Minibinder design against ribosomal protein L7Ae from Bacillaceae

Target sequence: MLTRGKVNGSTKKLTQMQLTCIWVSDNIIKVLPFILVTLEDMKMSYEKVAQAKSDIIIGTKQTLKAMKNGEVDEVITADDADQSMTFKVADMARQLNIPHTRVASMKELGNACGIDVGAATVAIKQ

Starting binder: GPEEERRVREYFEMAKDVGFSDAVIEAIVRLFLRLARERGFSEEASEFAFRKFLVRLRAALNQ

Modelled complex:
């Protein structure tokens, strides 16, 4: 039993706990910026779509056509969409050097566009 | 509560290959979930954001 004056085992135990806390704190401090940047980037992606208003194209086929016509500044795809729906957009964006942003949810992307349904693909026009 | 601990375990499994100790991984997961909740992220958006965070973290650690 550890009461007053501490014994070697108790001191050794506290020293290990102290070292663990320091190590965890050091790693958390180094990791925190990556957490914050990721969360901010996610919010900004939806805000960019919402701010584009009438300068957006909704839908995979319409987006592909607009990309071929050189009318697109950026494409956004939702990762919960079927990859067969978004693969062609991602591939064409790479080929044409058009910025491509991925977001989590068709529902949230549709909401950012101001529509009542989900959106798998959205383009921001030039 | 029990729902939060389920999410912690789920995210821990996603991150266990990063190379930190279990204690550090658990601390990172709990911090991430708190920060995402404070910012109004849905469960689905939080999971997606966590996966993006892990990609960034793994890249930084390999540098």
């Amino acid at each position: 039993m550890l009461t007053r004056g501490k014994v070697n085992g108790s001191t050794k135990k506290l020293t290990q706990m102290q070292l663990t806390c320091i190590w965890v704190s050091d790693n958390i401090i180094k990791v925190l910026p990556f957490i914050l940047v990721t969360l901010e980037d996610m919010k900004m992606s939806y805000e960019k779509v919402a701010q584009a208003k009438s300068d957006i194209i909704i839908g995979t086929k319409q987006t592909l056509k607009a990309m071929k016509n050189g009318e697109v500044d950026e494409v956004i795809t939702a990762d919960d969409a079927d990859q067969s729906m978004t693969f062609k957009v991602a591939d064409m964006a790479r080929q044409l050097n058009i910025p491509h942003t991925r977001v989590a949810s068709m529902k949230e992307l549709g909401n950012a566009c101001g529509i009542d349904v989900g959106a798998a693909t959205v383009a921001i026009k030039q | 509560g029990p729902e939060e601990e389920r999410r912690v375990r789920e995210y821990f499994e996603m991150a266990k290959d990063v190379g930190f100790s279990d204690a550090v991984i658990e601390a990172i997961v709990r911090l991430f979930l708190r920060l995402a909740r404070e910012r109004g992220f849905s469960e689905e958006a939080s999971e997606f954001a966590f996966r993006k965070f892990l990609v960034r973290l793994r890249a930084a650690l390999n540098q």

All structures and outcomes here are computational predictions, not measurements.

1. The A23P/E44A variant is predicted to be roughly affinity-neutral. Binder position 23 only grazes target Val24 as either alanine or proline, though binder Ser21 gains target Trp23. Ala44 removes a negative charge near target Asp80, with no evident net benefit. The starting design stays.

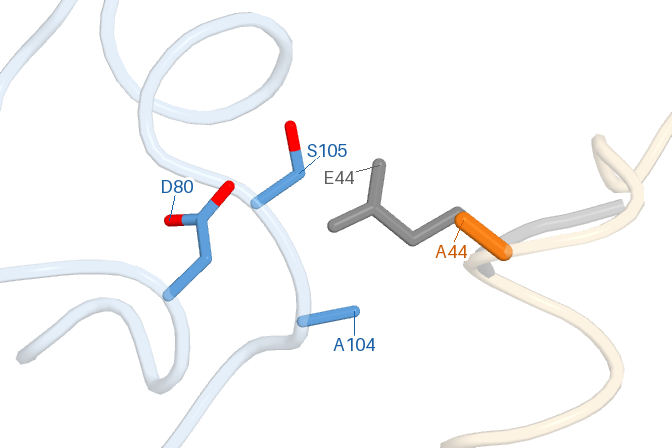
E44A near target Asp80, Ala104 and Ser105, with the old side chain gray, the new one orange and target residues blue. Throughout, dashed lines are the polar contacts of just the one model drawn; only those that persist from model to model count as bonds in the text.

2. Adding F32V/K52Y should make binding much weaker, and the complex cannot be modelled reliably. Binder Phe32 lies against target Ile35 and Leu39, which valine may be too short to reach. Tyrosine also adds bulk where binder Lys52 skims target Thr38, Met42 and Arg102. Either change could be responsible.

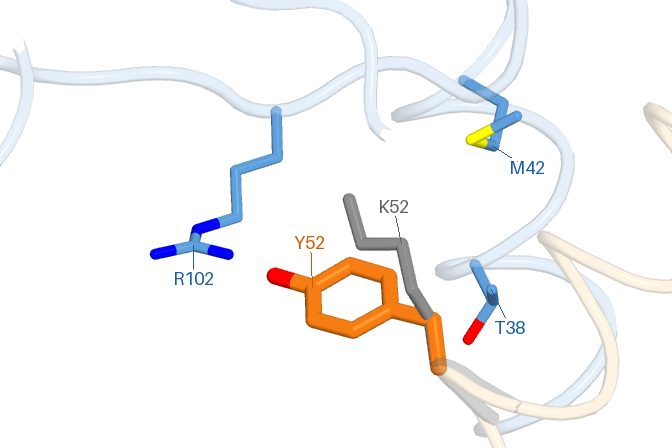
K52Y overlaid on the earlier pose, with target Thr38, Met42 and Arg102.

3. The F32L/L35N/F48H mutations severely compromise predicted affinity, leaving the binder's placement uncertain. Binder Phe32 shrinks, Leu35 turns polar beside target leucines and Ile35, and histidine replaces the Phe48 ring that covers target Met42, Asp79 and Arg102 to Ala104. Together they plausibly remove too much hydrophobic surface.

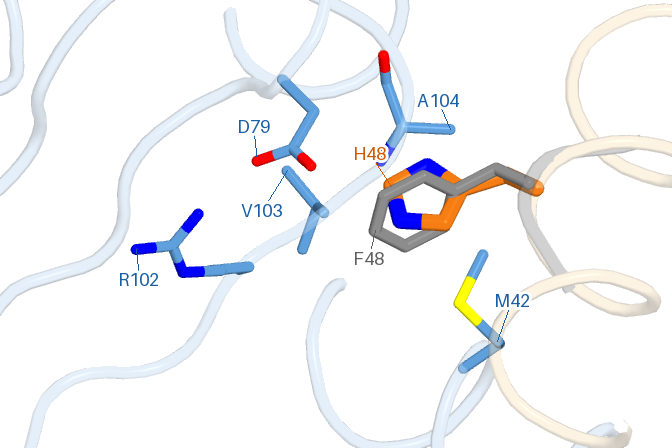
F48H overlaid on the earlier pose, with target Met42, Asp79, Arg102, Val103 and Ala104.

4. With A23G/A49S/F53E, predicted binding drops sharply, and no dependable complex emerges. Binder Phe53 normally rests on target Val31, Phe34, Ile35 and Thr38, a mostly nonpolar patch ill suited to glutamate. Gly23 may also loosen the binder's second helix, while Ser49 puts a hydroxyl beside target Met42.

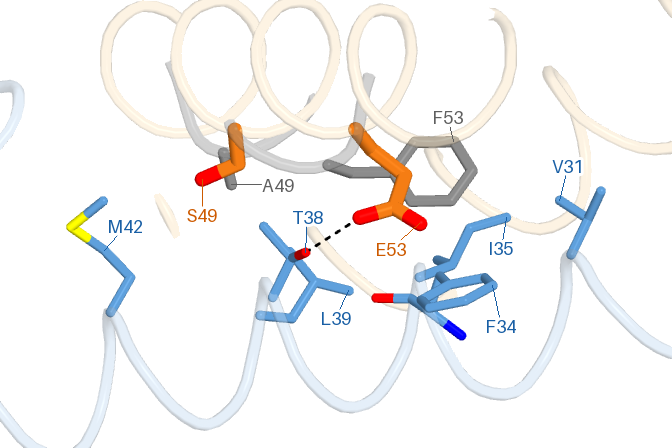
F53E and A49S with target Val31, Phe34, Ile35, Thr38, Leu39 and Met42.

5. For A49N, predicted affinity is up. Ala49, in the binder's third helix, touches only target Met42, whereas asparagine also reaches Leu39, probably filling spare room. Binder Arg39 gains a backbone hydrogen bond with target Lys43, while binder Ser42 loses its bond to target Glu108. This becomes the best design so far.

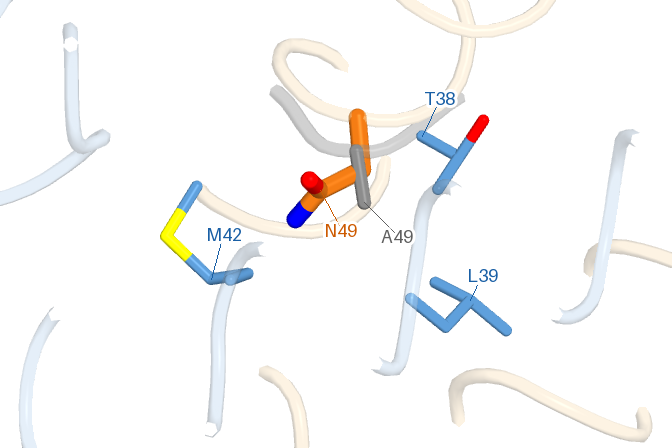
A49N with target Thr38, Leu39 and Met42.

6. The V24L/K52R pair is affinity-enhancing in the model and is carried forward. In the binder's second helix, Leu24 keeps target Trp23 and Asn27 and trades Val24 for Ile28, which binder Leu31 now also meets. Binder Arg52, like the lysine, only brushes target Thr38 and Arg102. Rearranged hydrophobic packing may explain the gain, though neither change is tested alone.

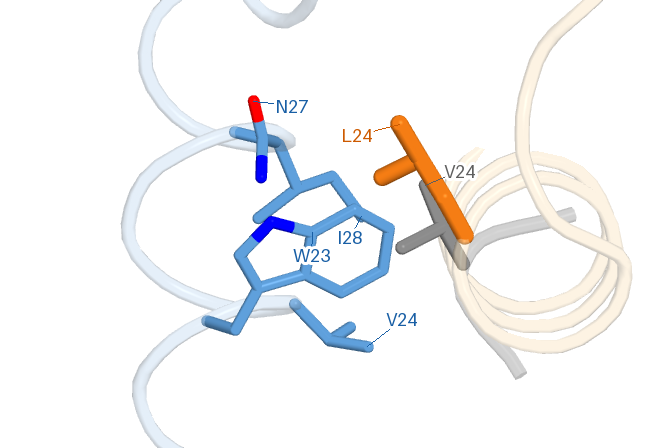
V24L with target Trp23, Val24, Asn27 and Ile28.

7. Adding F41M should weaken binding. Phe41, in the loop between the binder's second and third helices, spans target Leu39, Met42 and Lys43. Methionine retains only Leu39, and binder Arg39 loses its backbone bond with Lys43. The broad ring seems to cover this surface better than a flexible chain.

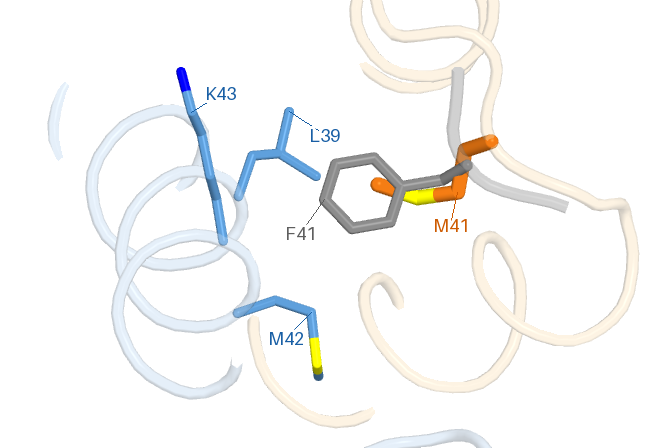
F41M with target Leu39, Met42 and Lys43.

8. The A45T/F48M/N49A mutations boost predicted affinity. Binder Ala45 hardly reaches the target, but threonine nestles against its Met42 and Tyr46 and hydrogen-bonds to Tyr46 and Glu108. Binder Ser42 bonds to Glu108 again. Binder Met48 keeps the phenylalanine's partners except Arg102, while Ala49 touches only Met42. The new polar network is a plausible source of the gain, although the changes are not separated. The best design so far now carries V24L/A45T/F48M/K52R, with alanine restored at 49.

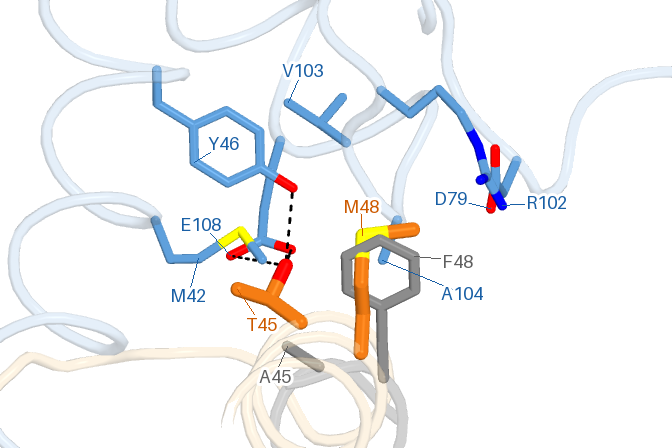
F48M and A45T with target Met42, Tyr46, Asp79, Arg102, Val103, Ala104 and Glu108.

9. If F41V/R56H/L57D is applied, binding is expected to fall steeply. Binder Val41 loses target Leu39 and Met42. Binder His56 gives up the arginine's hydrogen bond to target Thr38 and salt bridge with Asp41. Binder Asp57 bonds to Thr38 instead, but sets a charge against target Phe34, and apparently does not compensate.

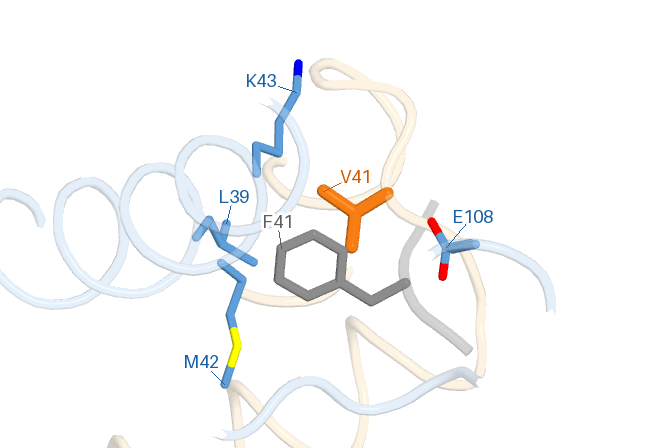
F41V with target Leu39, Met42, Lys43 and Glu108.

10. For M48V, predicted affinity is far down. Binder Met48 extends across target Met42, Asp79, Val103 and Ala104, while the short, branched valine reaches only Ala104. Binder Thr45 and Ala49 lose packing too, suggesting that a long side chain here seats this end of the helix.

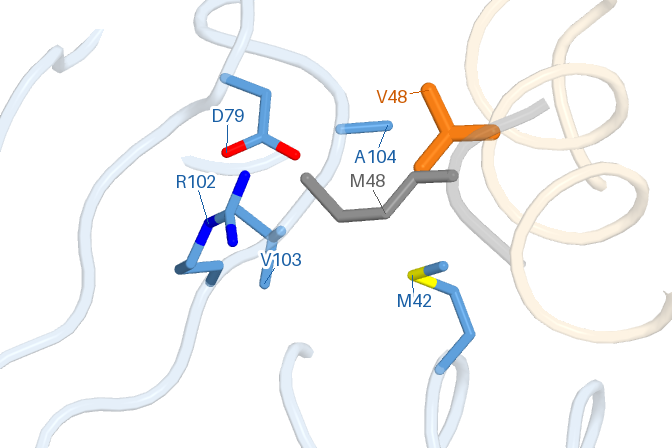
M48V with target Met42, Asp79, Arg102, Val103 and Ala104.

11. The L35F/F53V variant is modelled as affinity-reducing. Binder Phe35 leaves target Leu39 for Leu32 and Leu36, and binder Val53 falls short of target Val31. Binder Leu57 picks up Val31 and Phe34, but this repacking seems an incomplete substitute for the original contacts.

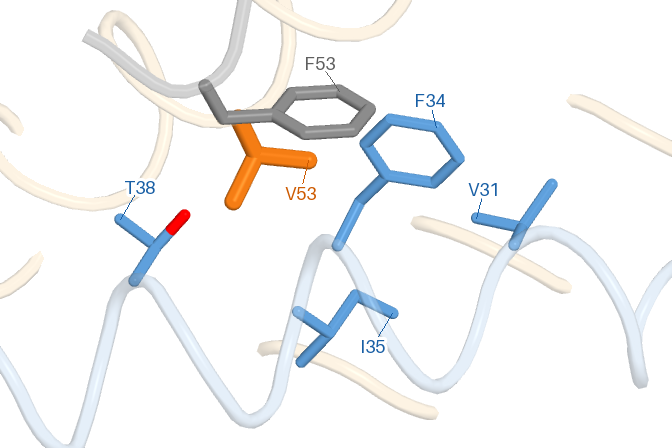
F53V with target Val31, Phe34, Ile35 and Thr38.

12. Adding S42H/E44D/F53I should make binding much weaker. In the binder's loop, His42 still touches target Glu108 but lacks the serine's hydrogen bonds. Binder Asp44 brings a negative charge close to target Asp80, and binder Ile53 loses target Val31. Each could contribute.

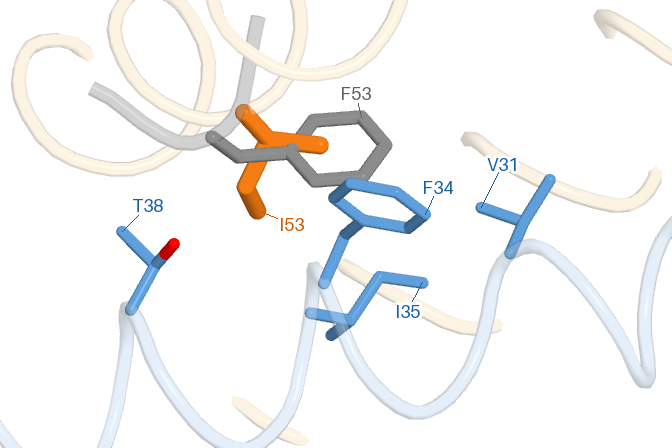
F53I with target Val31, Phe34, Ile35 and Thr38.

13. The T45F mutation heavily compromises predicted affinity. The binder's new ring contacts target Met42, Tyr46 and Ala104, but cannot make the threonine's hydrogen bonds to Tyr46 and Glu108. Binder Ser42 also loses its backbone bond with Glu108. A small hydroxyl-bearing residue appears to suit this site better than hydrophobic bulk.

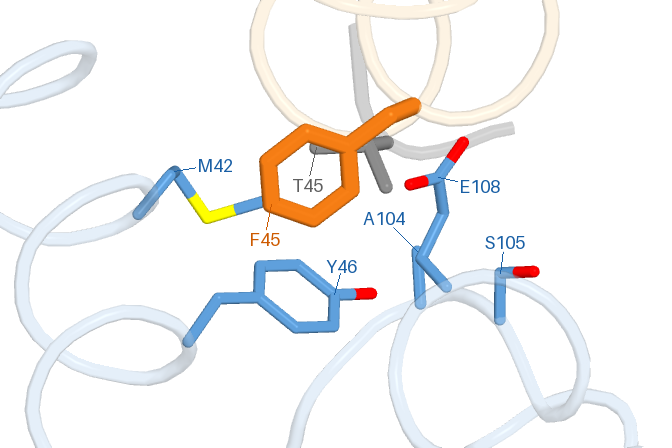
T45F with target Met42, Tyr46, Ala104, Ser105 and Glu108.

14. With F41V/F53Y, predicted binding goes down markedly. Binder Val41 again holds only target Lys43. Binder Tyr53 remains aromatic yet loses target Val31, perhaps because its hydroxyl fits poorly there. Binder Phe20 and Leu24 also shed contacts, so the disturbance spreads beyond the changed positions.

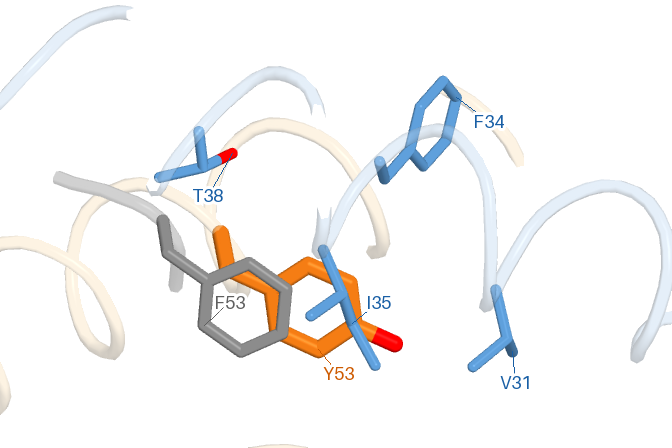
F53Y with target Val31, Phe34, Ile35 and Thr38.

15. For A49W/F53L, predicted affinity is much lower, with no trustworthy binding arrangement. The space between binder position 49 and target Met42 has accepted asparagine, but tryptophan may overfill it. Leucine simultaneously removes the binder's ring from the patch around target Phe34, so the cause is unresolved.

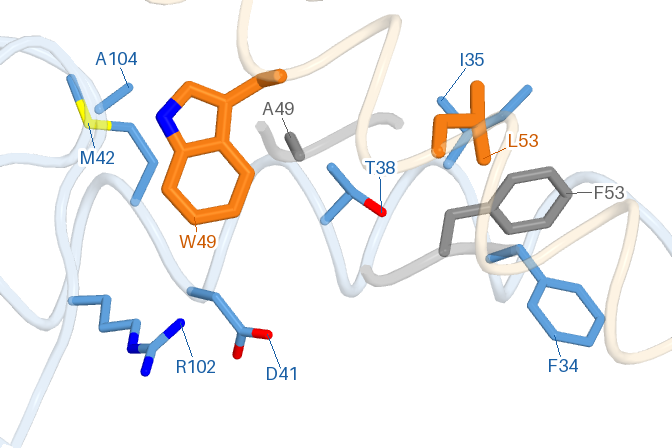
A49W and F53L with target Phe34, Ile35, Thr38, Asp41, Met42, Arg102 and Ala104.

16. The G40Y change is predicted to be strongly affinity-reducing. Either residue at this binder loop position only skims target Glu108, so direct contacts do not explain the result. Glycine may permit a backbone turn that tyrosine resists. Consistent with a shifted binder, its Phe20, Leu24 and Thr45 lose target Val31, Asn27 and Met42, respectively.

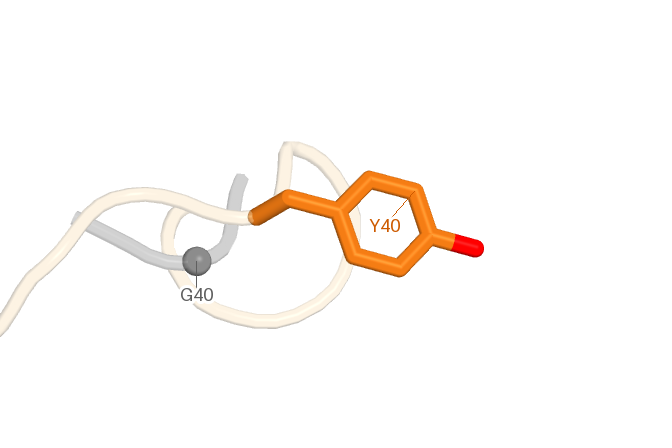
G40Y, with no target residue near enough to be drawn.

17. Adding A23E/R56H should weaken binding. Binder Glu23 makes no lasting contact, where alanine had very little. Binder His56 only grazes target Phe34 and Thr38, losing the arginine's hydrogen bond and its salt bridge with target Asp41. A shorter, mostly uncharged side chain there is the likelier cause.

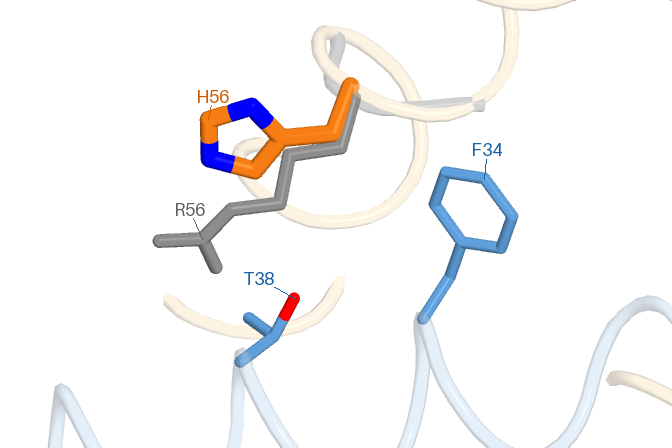
R56H with target Phe34 and Thr38, the old binder overlaid on the new pose.

18. The F41Q/R56K mutations compromise predicted affinity. Binder Gln41 makes only glancing contact with target Leu39, Met42 and Lys43. Binder Lys56 keeps the positive charge but forms neither of the arginine's bonds to target Thr38 and Asp41. Charge alone seems insufficient to hold those contacts, though the lost ring may also account for the decline.

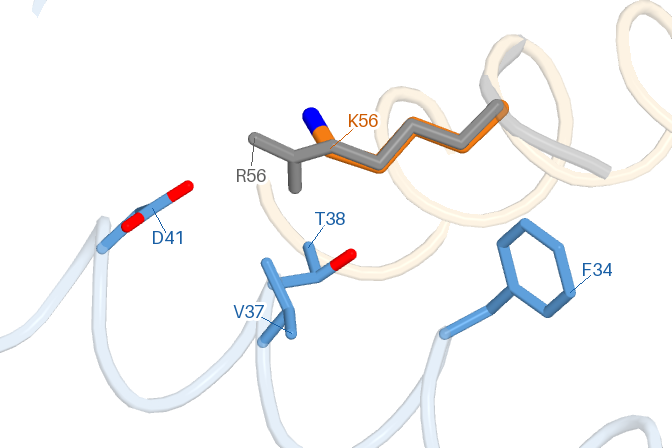
R56K with target Phe34, Val37, Thr38 and Asp41.

The overall best design comes from trial 8 and carries V24L/A45T/F48M/K52R. It is predicted to bind far better than the start, with a confidently modelled interface.

Final binder: GPEEERRVREYFEMAKDVGFSDALIEAIVRLFLRLARERGFSEETSEMAFRRFLVRLRAALNQ

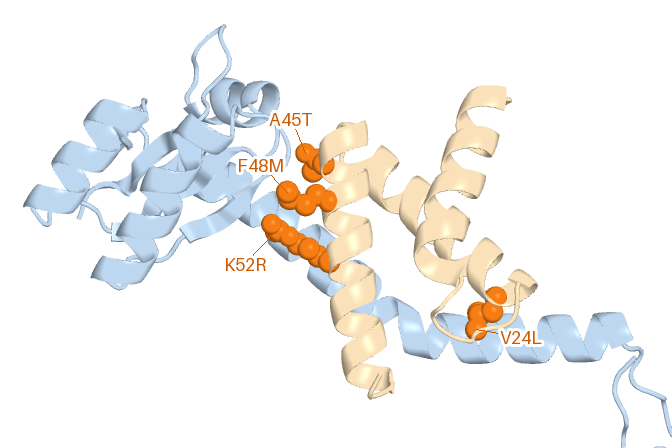
The final complex, with the target pale blue, the binder pale orange and side chains that differ from the start as orange spheres.

The predictions favor hydrophobic coverage of the target helix running from Val24 to Tyr46. Binder Phe20, Leu24, Ile28 and Leu31 cover the stretch from target Val24 to Val31, and binder Phe32 and Leu35 continue across target Ile35 and Leu39. Phenylalanine is preferred at binder position 41, over target Leu39, Met42 and Lys43. It also appears best at 53, over target Val31, Phe34, Ile35 and Thr38, although that position is only changed alongside others. Binder position 48 needs a long nonpolar side chain, such as methionine, reaching from target Met42 to Val103 and Ala104.

The favored polar contacts come from binder Ser42 and Thr45, which bond to target Glu108, with Thr45 also engaging Tyr46, and from binder Arg56, which holds target Thr38 and Asp41. Binder Arg52 bonds to the backbone of target Arg102 in the final model, despite their like charges. The predictions favor keeping glycine at binder position 40 and alanine or asparagine at 49. They argue against bulky rings at 40, 45 and perhaps 49, against shortened or polar replacements for the main hydrophobic residues, and against exchanging Arg56 for histidine or lysine.